# A nanobody against a Butyrivibrio peptidase-domain protein

The starting design was a 125-residue nanobody that sat across a helical stretch and a neighbouring strand of its target, a Peptidase S24/S26A/S26B/S26C domain-containing protein from Butyrivibrio.

Target sequence: MMEQPGNRDEMIHTDAWMPIYLEGLKEGKKVKLTPFGFSMYPILVGGRDSLILNKIDRKLKRGDICLYRRDTGIYVTHSVHHVDKTGIYLLGESQTGIEGPLSMDHMLAYAEGFIRKGKLYSCSNSLYRFFHEIWMILRPVRPVLIKAYRKVMKY

Starting nanobody: DVQLVESGGGLVQPGGSLRLSCAASGFTFSIYYMGWFRQAPGKEREFIGAIRLSSGTTYYAVSEKGRFTISRDNSKNTLYLQMNSLRPEDTAVYYCAAPGVDPNSGIFDGDRFYWGQGTLVTVSS

Folding the sequences together gives this model.
């Protein structure tokens, strides 16, 4: 695993400002946030790619990328795996373990789009959602696929 | 770009008061919030609070106990931190900071932070 210089310090400062970003979302502003770490890998590369976050103004559904806060106070971005009567279940793009149930009071924002290698994409795009669903279905084999991908790429 | 410069730090006795200033210059129209952080020796940088420049609405860290007051003067592009009832544990370097906003879209840019160089506050008898 390769860590990029300086990203850790920037993410620490971003976390400290999160209450202000949340107030901005409440006021109808959007937030561009570059996640640190590998929970969204390989779809998004931490330190390189960004999410465009919007306030939660609709029901969350499978495939949505969400910003939420754990009971530990840590801010996390993961995909919604499913929603049922007990709550919301989430899955990081690089992980096989499902987190949940979480109640809606943990859920802060969802991604309407992302910037990958400098280009803006919509999370509502049908082609994106199709490939993202395939990735979700491949959950049990993700560790093997990610390990192979990292060996081919300069990570 | 935006530049932030803190001033007003120094040596103060316990129980005393001190007012810090942070002057903003450059493309300041891209700044919507400003805030204060501090870093005590051997500790991580700690959020104190922030202010929305347009409204003057203040936001303080949950741990803040009401001894510090944040204000601003938009005509001078200046942020203030009034610190009262100072204690030795308030000894730290105090930093002014601002998150950037994309001027074309109005989206908060989580990757663009502006930091001052800091001003040292020492509380000691």
């Amino acid at each position: 695993m390769m860590e990029q210089p300086g990203n850790r310090d920037e993410m620490i400062h971003t976390d400290a400002w999160m209450p202000i970003y949340l107030e901005g979302l409440k006021e109808g502003k959007k937030v561009k946030l570059t996640p640190f770490g590998f929970s969204m890998y390989p779809i998004l590369v931490g330190g390189r790619d960004s999410l465009i976050l919007n306030k939660i103004d609709r029901k969350l559904k499978r495939g949505d990328i969400c910003l939420y806060r754990r009971d530990t106070g840590i801010y996390v971005t993961h995909s919604v795996h499913h929603v049922d009567k007990t709550g919301i279940y989430l899955l990081g793009e690089s992980q096989t373990g499902i987190e949940g149930p979480l109640s809606m009071d943990h859920m802060l924002a969802y991604a309407e789009g992302f910037i990958r290698k400098g280009k803006l994409y919509s999370c509502s795009n049908s082609l994106y959602r199709f490939f993202h669903e395939i990735w979700m279905i491949l959950r049990p084999v993700r560790p093997v696929l990610i390990k192979a991908y990292r060996k081919v790429m300069k990570y | 770009d935006v530049q932030l410069v803190e001033s007003g730090g120094g040596l103060v006795q316990p129980g005393g008061s001190l007012r810090l200033s942070c002057a903003a210059s450059g493309f300041t129209f891209s700044i919507y919030y400003m805030g204060w952080f501090r870093q005590a020796p051997g500790k991580e940088r700690e959020f104190i609070g922030a202010i929305r420049l347009s409204s003057g609405t203040t936001y303080y860290a949950v741990s803040e106990k009401g001894r510090f007051t944040i204000s601003r003067d938009n005509s001078k592009n200046t942020l203030y931190l009034q610190m009262n009832s100072l204690r030795p544990e308030d000894t730290a370097v105090y930093y002014c900071a601002a998150p950037g906003v994309d001027p074309n879209s109005g989206i908060f840019d989580g990757d663009r932070f502006y930091w001052g160089q800091g001003t040292l506050v020492t509380v000691s008898s």

All structures and outcomes here are computed predictions, untested by experiment. Numbering is sequential along each chain rather than by an antibody scheme.

The binder's framework residues Phe37 and Phe47 covered target Ala16, while its Tyr33, Ala50 and Tyr59 gathered around target Ile20 and its Arg52 formed a salt bridge with target Glu27. CDR3, where every substitution fell, touched target Trp17 and Tyr21 and ran alongside the target strand, making backbone hydrogen bonds with Lys30 and Lys32.

## CDR3 across helix and strand

The first mutant combined Val101→Phe, Ile107→Arg and Phe108→Tyr. Val101 had no steady contact, Ile107 lay against target Lys30, Val31 and Lys32, and Phe108 sat among target Tyr21, Gly24, Lys29 and Val31. The mutant was predicted to bind better than the start and became the running best, the base for further substitutions. Phe101 reached target Lys29, Arg107 touched target Lys30 and Ile52, and binder Gly106 gained a backbone hydrogen bond to Lys30, although Tyr108 lost target Gly24. Broader coverage may explain the gain, but no single substitution can be credited.

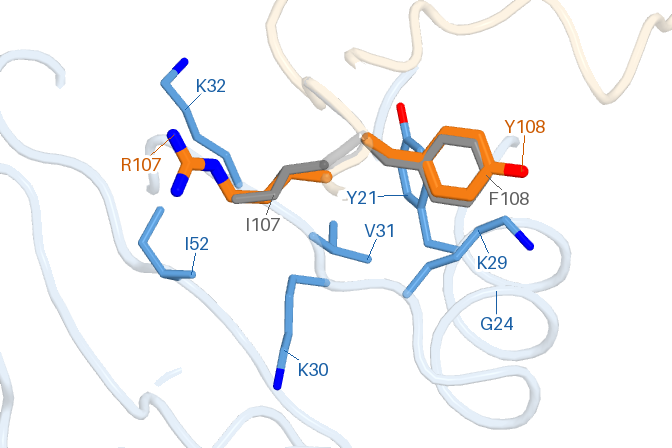
Phe108→Tyr and Ile107→Arg near target Tyr21, Lys30 and Ile52, with old side chains gray, new ones orange and target residues blue. Each close-up shows one of several predicted models, with close polar atoms joined by dashes; the description keeps to bonds found in a majority of the models.

Next came Asp111→Leu and Phe113→Leu. Asp111 had formed a salt bridge with target Lys32 and a hydrogen bond with target Thr34, while Phe113 rested on target Trp17. This pair was expected to reduce affinity and was dropped. Leu111 still touched both partners but could supply neither polar bond, and Leu113 left Trp17, only grazing target His13 and Tyr21. Either loss could have mattered.

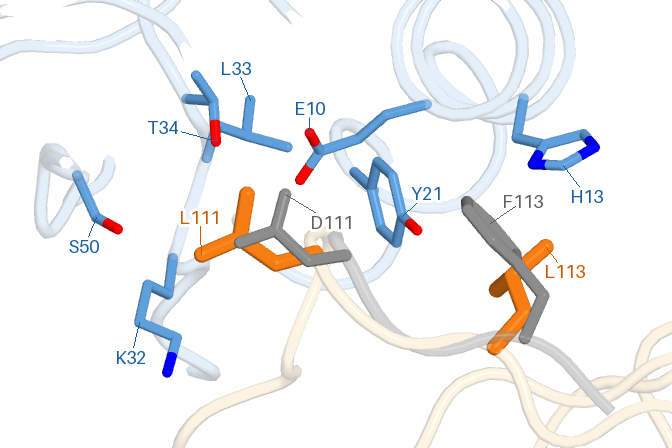
Asp111→Leu and Phe113→Leu with target His13, Tyr21, Lys32 and Thr34.

Phe113→His and Tyr114→Phe changed the ring on target Trp17 and a neighbour with no lasting target contact. The mutant scored above the running best, and both substitutions were carried forward. His113 stayed on Trp17 and added a hydrogen bond to target Tyr21, while Phe114 remained uninvolved. Histidine's flat, polar ring probably suited both partners, though an indirect effect of Phe114 was not excluded.

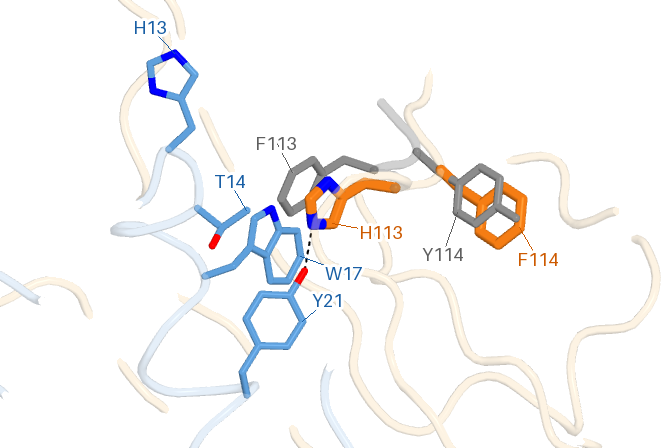
Phe113→His and Tyr114→Phe with target His13, Trp17 and Tyr21.

## Along the target strand

Asp109→Thr and Asp111→Ser replaced both binder acids paired with target Lys32, the second of which also bonded to target Thr34. The mutant was predicted to bind far worse, and no reliable pose emerged. Short hydroxyl side chains can form hydrogen bonds but cannot balance a lysine's charge, so the missing salt bridges were a plausible cause.

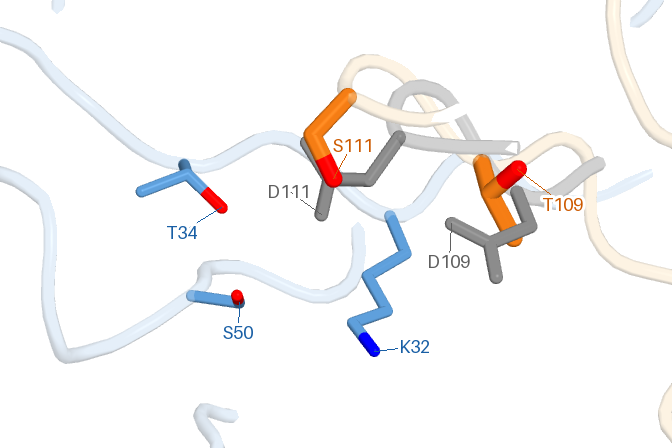
Asp109→Thr and Asp111→Ser with target Lys32, Thr34 and Ser50.

Gly106→Glu and Gly110→Arg added side chains to two residues whose backbones bonded to target Lys30 and Lys32, respectively. The result scored below the running best. Both bonds survived, and Arg110 reached target Tyr21, Leu33, Thr34 and Phe36 and formed a salt bridge with target Asp15. However, the pose shifted, suggesting that making room for arginine cost more than its contacts returned.

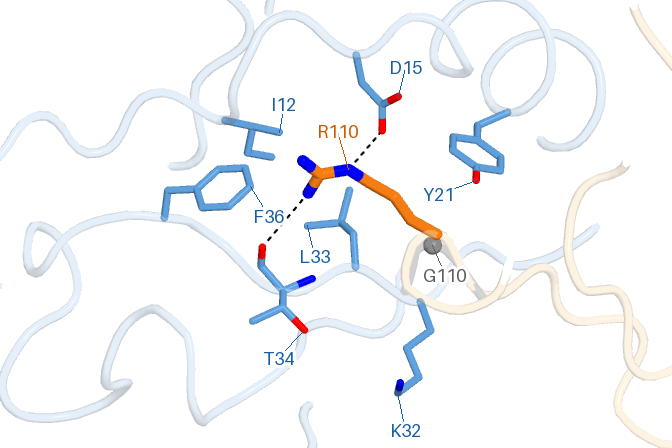
Gly110→Arg among target Asp15, Tyr21, Leu33 and Phe36.

Gly106→Gln was paired with Tyr108→Phe, a return to the starting residue. Gly106 had offered only its backbone bond to target Lys30, and the Tyr108 ring lay against target Tyr21 and Lys29. The pair was expected to enhance affinity, and this mutant became the running best. Gln106 leaned on Lys29 and hydrogen-bonded to it, while Phe108 added target Gly24 and Val31. Among changes elsewhere, binder Tyr32 gained a hydrogen bond to target Glu27. A neutral partner for the lysine and a snugger nonpolar ring may both have helped.

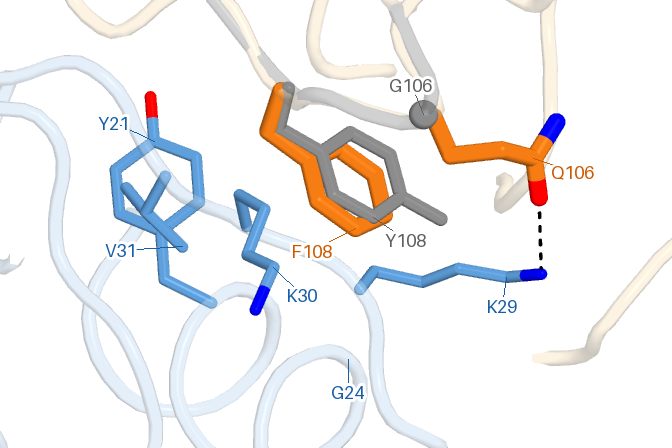
Gly106→Gln and Tyr108→Phe beside target Tyr21, Gly24, Lys29 and Val31.

## Around target Tyr21, Lys29 and Lys32

Phe108→Tyr and His113→Glu altered the ring between target helix and strand and the residue touching target Trp17 and Tyr21. Together they were predicted to destabilize the complex. Both new residues kept the old contacts, but binder Tyr32 lost its bond to target Glu27 and binder Phe47 left target Ile20. The local contacts did not explain the result, though partly burying a hydroxyl or a charge may have been costly.

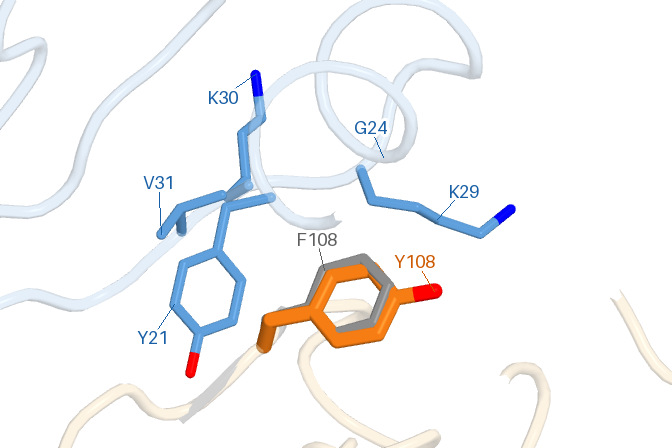
Phe108→Tyr amid target Tyr21, Gly24, Lys29 and Val31.

Another mutant carried Gln106→Arg, Asp109→Ala and Asp111→Thr. Gln106 had bonded to target Lys29, and both aspartates to target Lys32. It scored far below the running best and could not be placed with confidence. Removing two negative charges and adding a positive one presumably made the loop a poor match for this lysine-rich surface.

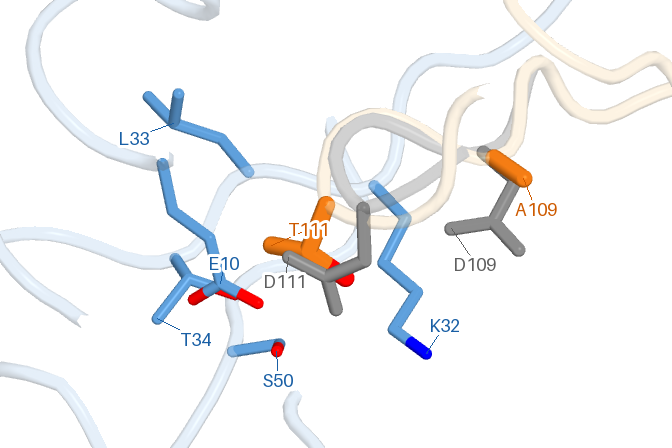
Asp109→Ala and Asp111→Thr with target Lys32, Leu33 and Thr34.

Arg107→Tyr and Phe108→Gln replaced a side chain spanning target Lys30, Val31, Lys32 and Ile52, and the ring beside target Tyr21. They were expected to reduce affinity sharply. Tyr107 retained only Lys30 and Ile52, and binder Gln106 lost its hold on target Lys29. Gln108 kept the ring's neighbours and even bonded to the backbone of target Tyr21 and Lys29. Such bonds replace similar ones with water, so they may not have repaid the lost nonpolar packing.

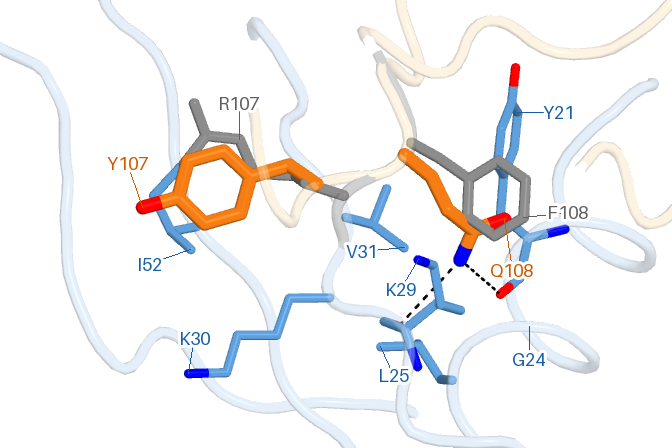
Arg107→Tyr and Phe108→Gln near target Tyr21, Lys29, Lys30 and Ile52.

Phe101→Gln, Phe108→Ser and His113→Asn exchanged three rings for polar side chains. On the target, Phe101 had touched Lys29, Phe108 the hollow between Tyr21 and Val31, and His113 both Trp17 and Tyr21. The mutant was predicted to bind much worse, with no dependable binding geometry. Too much packing surface had probably gone at once.

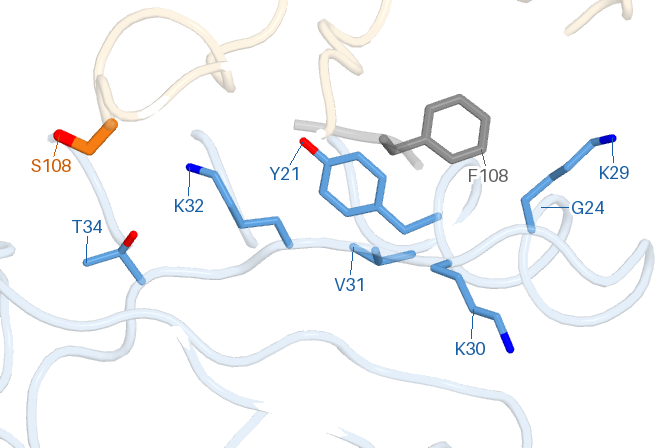
Phe108→Ser, laid onto the earlier design's pose, with target Tyr21, Gly24 and Val31.

Pro99→Phe came with Asp109→Glu. The proline had rested on target Trp17 and Ile20, and the aspartate had paired with target Lys32. This combination was predicted to destabilize the complex greatly and left the pose uncertain. Charge was conserved, so geometry was the likelier problem, whether from a bulky ring replacing rigid proline or from a longer acid.

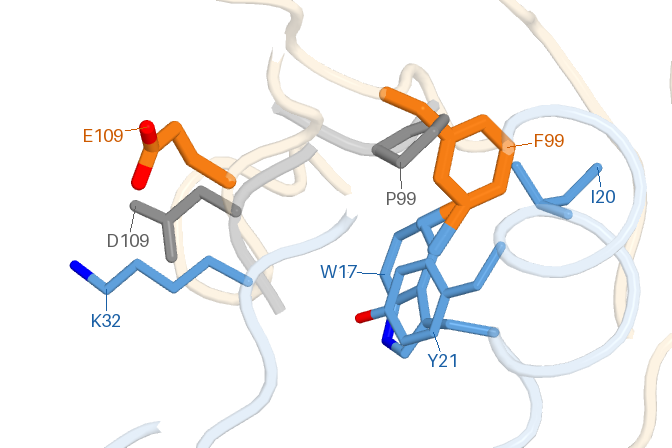
Pro99→Phe and Asp109→Glu with target Trp17, Ile20, Tyr21 and Lys32.

Gln106→Tyr and His113→Tyr changed the binder's hydrogen-bond partners for target Lys29 and Tyr21. The mutant scored far below the running best. The tyrosines still lay against target Lys29 and Trp17, respectively, but both side-chain hydrogen bonds disappeared, as did that between binder Tyr32 and target Glu27. Binder Arg52 also came near the like-charged Lys29. The larger rings apparently could not reproduce the earlier polar fit.

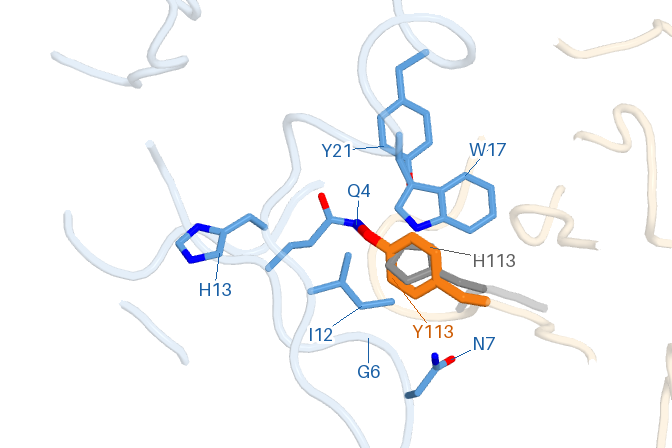
His113→Tyr near target His13, Trp17 and Tyr21.

Phe108→Trp and Asp109→Ser changed the ring facing target Gly24 and Val31 and an acid paired with target Lys32. They were expected to reduce affinity substantially, and no trustworthy pose was obtained. Tryptophan may have been too large, but every mutant that replaced Asp109 lacked a reliable pose, so the ring could not be blamed separately.

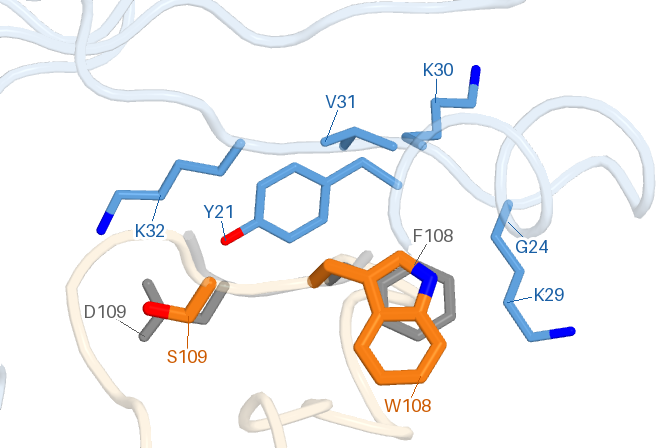
Phe108→Trp and Asp109→Ser with target Tyr21, Gly24, Val31 and Lys32.

Ser105→Thr, Gln106→Asn and Phe108→Tyr were tried together. Ser105 had no steady partner, Gln106 bonded to target Lys29, and Phe108 touched target Tyr21, Gly24, Lys29 and Val31. The mutant was predicted to bind worse. Thr105 merely brushed target Lys30, the shorter Asn106 bonded to the backbone of target Gly28 instead of Lys29, and Tyr108 lost Gly24 and Val31. Binder Tyr32 again lost its bond to target Glu27. Even conservative substitutions seemed able to loosen the fit.

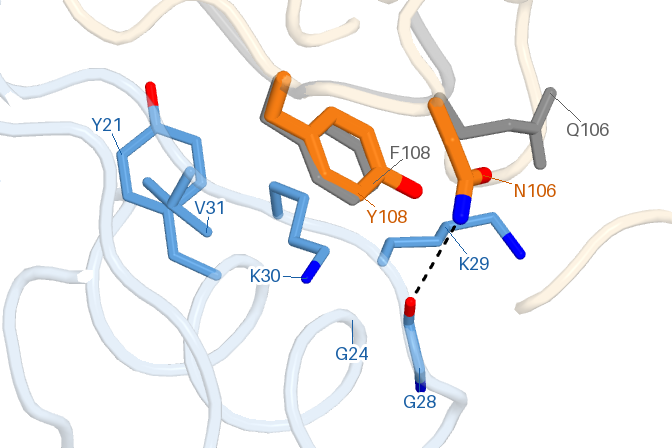
Gln106→Asn and Phe108→Tyr beside target Gly24, Gly28, Lys29 and Val31.

## The base of CDR3 and the strand edge

Ala97→Leu and Gly110→Leu enlarged a residue touching target Trp17 and another bonded to the backbone of target Lys32. The mutant scored below the running best. Leu97 stayed on Trp17 and Leu110 added target Tyr21, Val31 and Leu33, but binder His113 lost contact with Trp17. The extra bulk may have crowded an existing interaction.

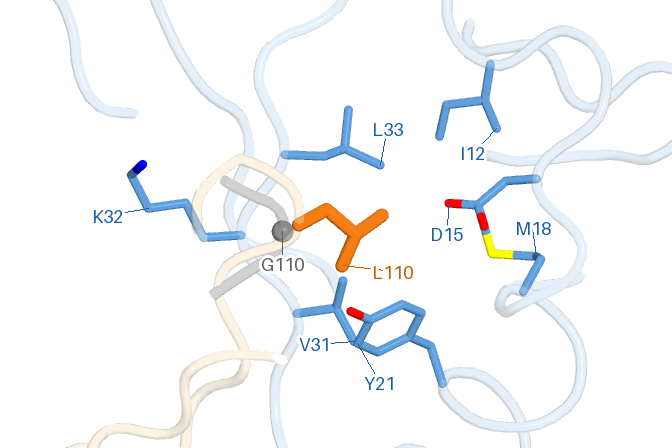
Gly110→Leu among target Tyr21, Val31, Lys32 and Leu33.

Ala97→Phe, Ala98→Phe and Arg107→Tyr introduced three aromatic rings. Ala97 had contacted target Trp17, Ala98 had only skimmed it, and Arg107 had stretched from target Lys30, Val31 and Lys32 to Ile52. The mutant was predicted to bind far worse, without a convincing pose. Crowding at the loop's base was plausible, although Tyr107 had also appeared in an earlier large loss.

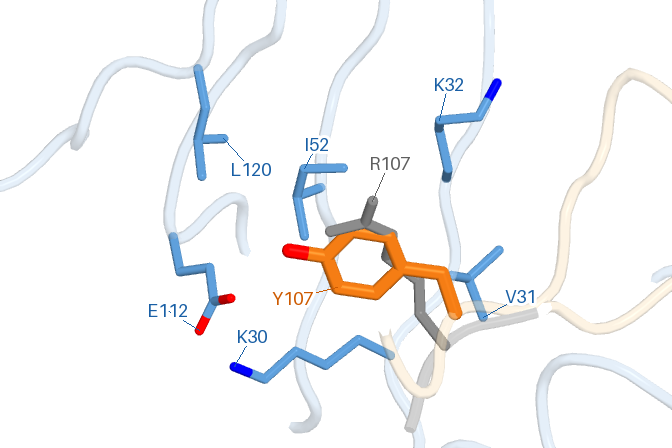
Arg107→Tyr with target Lys30, Val31, Lys32 and Ile52.

## The interface as a whole

The best design overall was the sixth mutant, predicted to bind far better than the start. It carried Val101→Phe, Gly106→Gln, Ile107→Arg, Phe113→His and Tyr114→Phe, and its interface was modelled with confidence.

Final nanobody: DVQLVESGGGLVQPGGSLRLSCAASGFTFSIYYMGWFRQAPGKEREFIGAIRLSSGTTYYAVSEKGRFTISRDNSKNTLYLQMNSLRPEDTAVYYCAAPGFDPNSQRFDGDRHFWGQGTLVTVSS

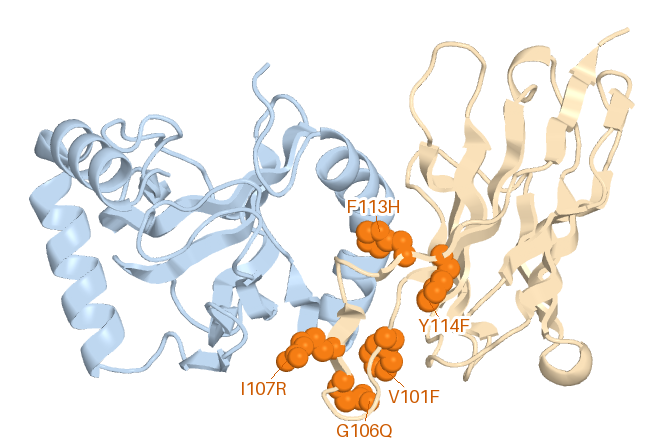
The final complex, with the target pale blue, the binder pale orange and side chains that differ from the start as orange spheres.

Because substitutions always came in groups, preferences at single positions remained inferences. Along the target strand, the predictions favored backbone pairing through binder positions 106, 108 and 110, with aspartates at 109 and 111 facing target Lys32. They favored phenylalanine at 108 between helix and strand, Phe101 and the neutral amide of Gln106 against target Lys29, and the long Arg107 reaching target Ile52. Against target Trp17, they favored compact Ala97 and Pro99, together with a histidine at 113 that could also bond to target Tyr21.

The predictions disfavored mutants that replaced either aspartate, put glutamine, serine or tryptophan at 108, or added bulk at 97 to 99 or at Gly110. Extra contacts alone were not enough: the favored designs added them while preserving the backbone pairing, charge match and close packing already in place.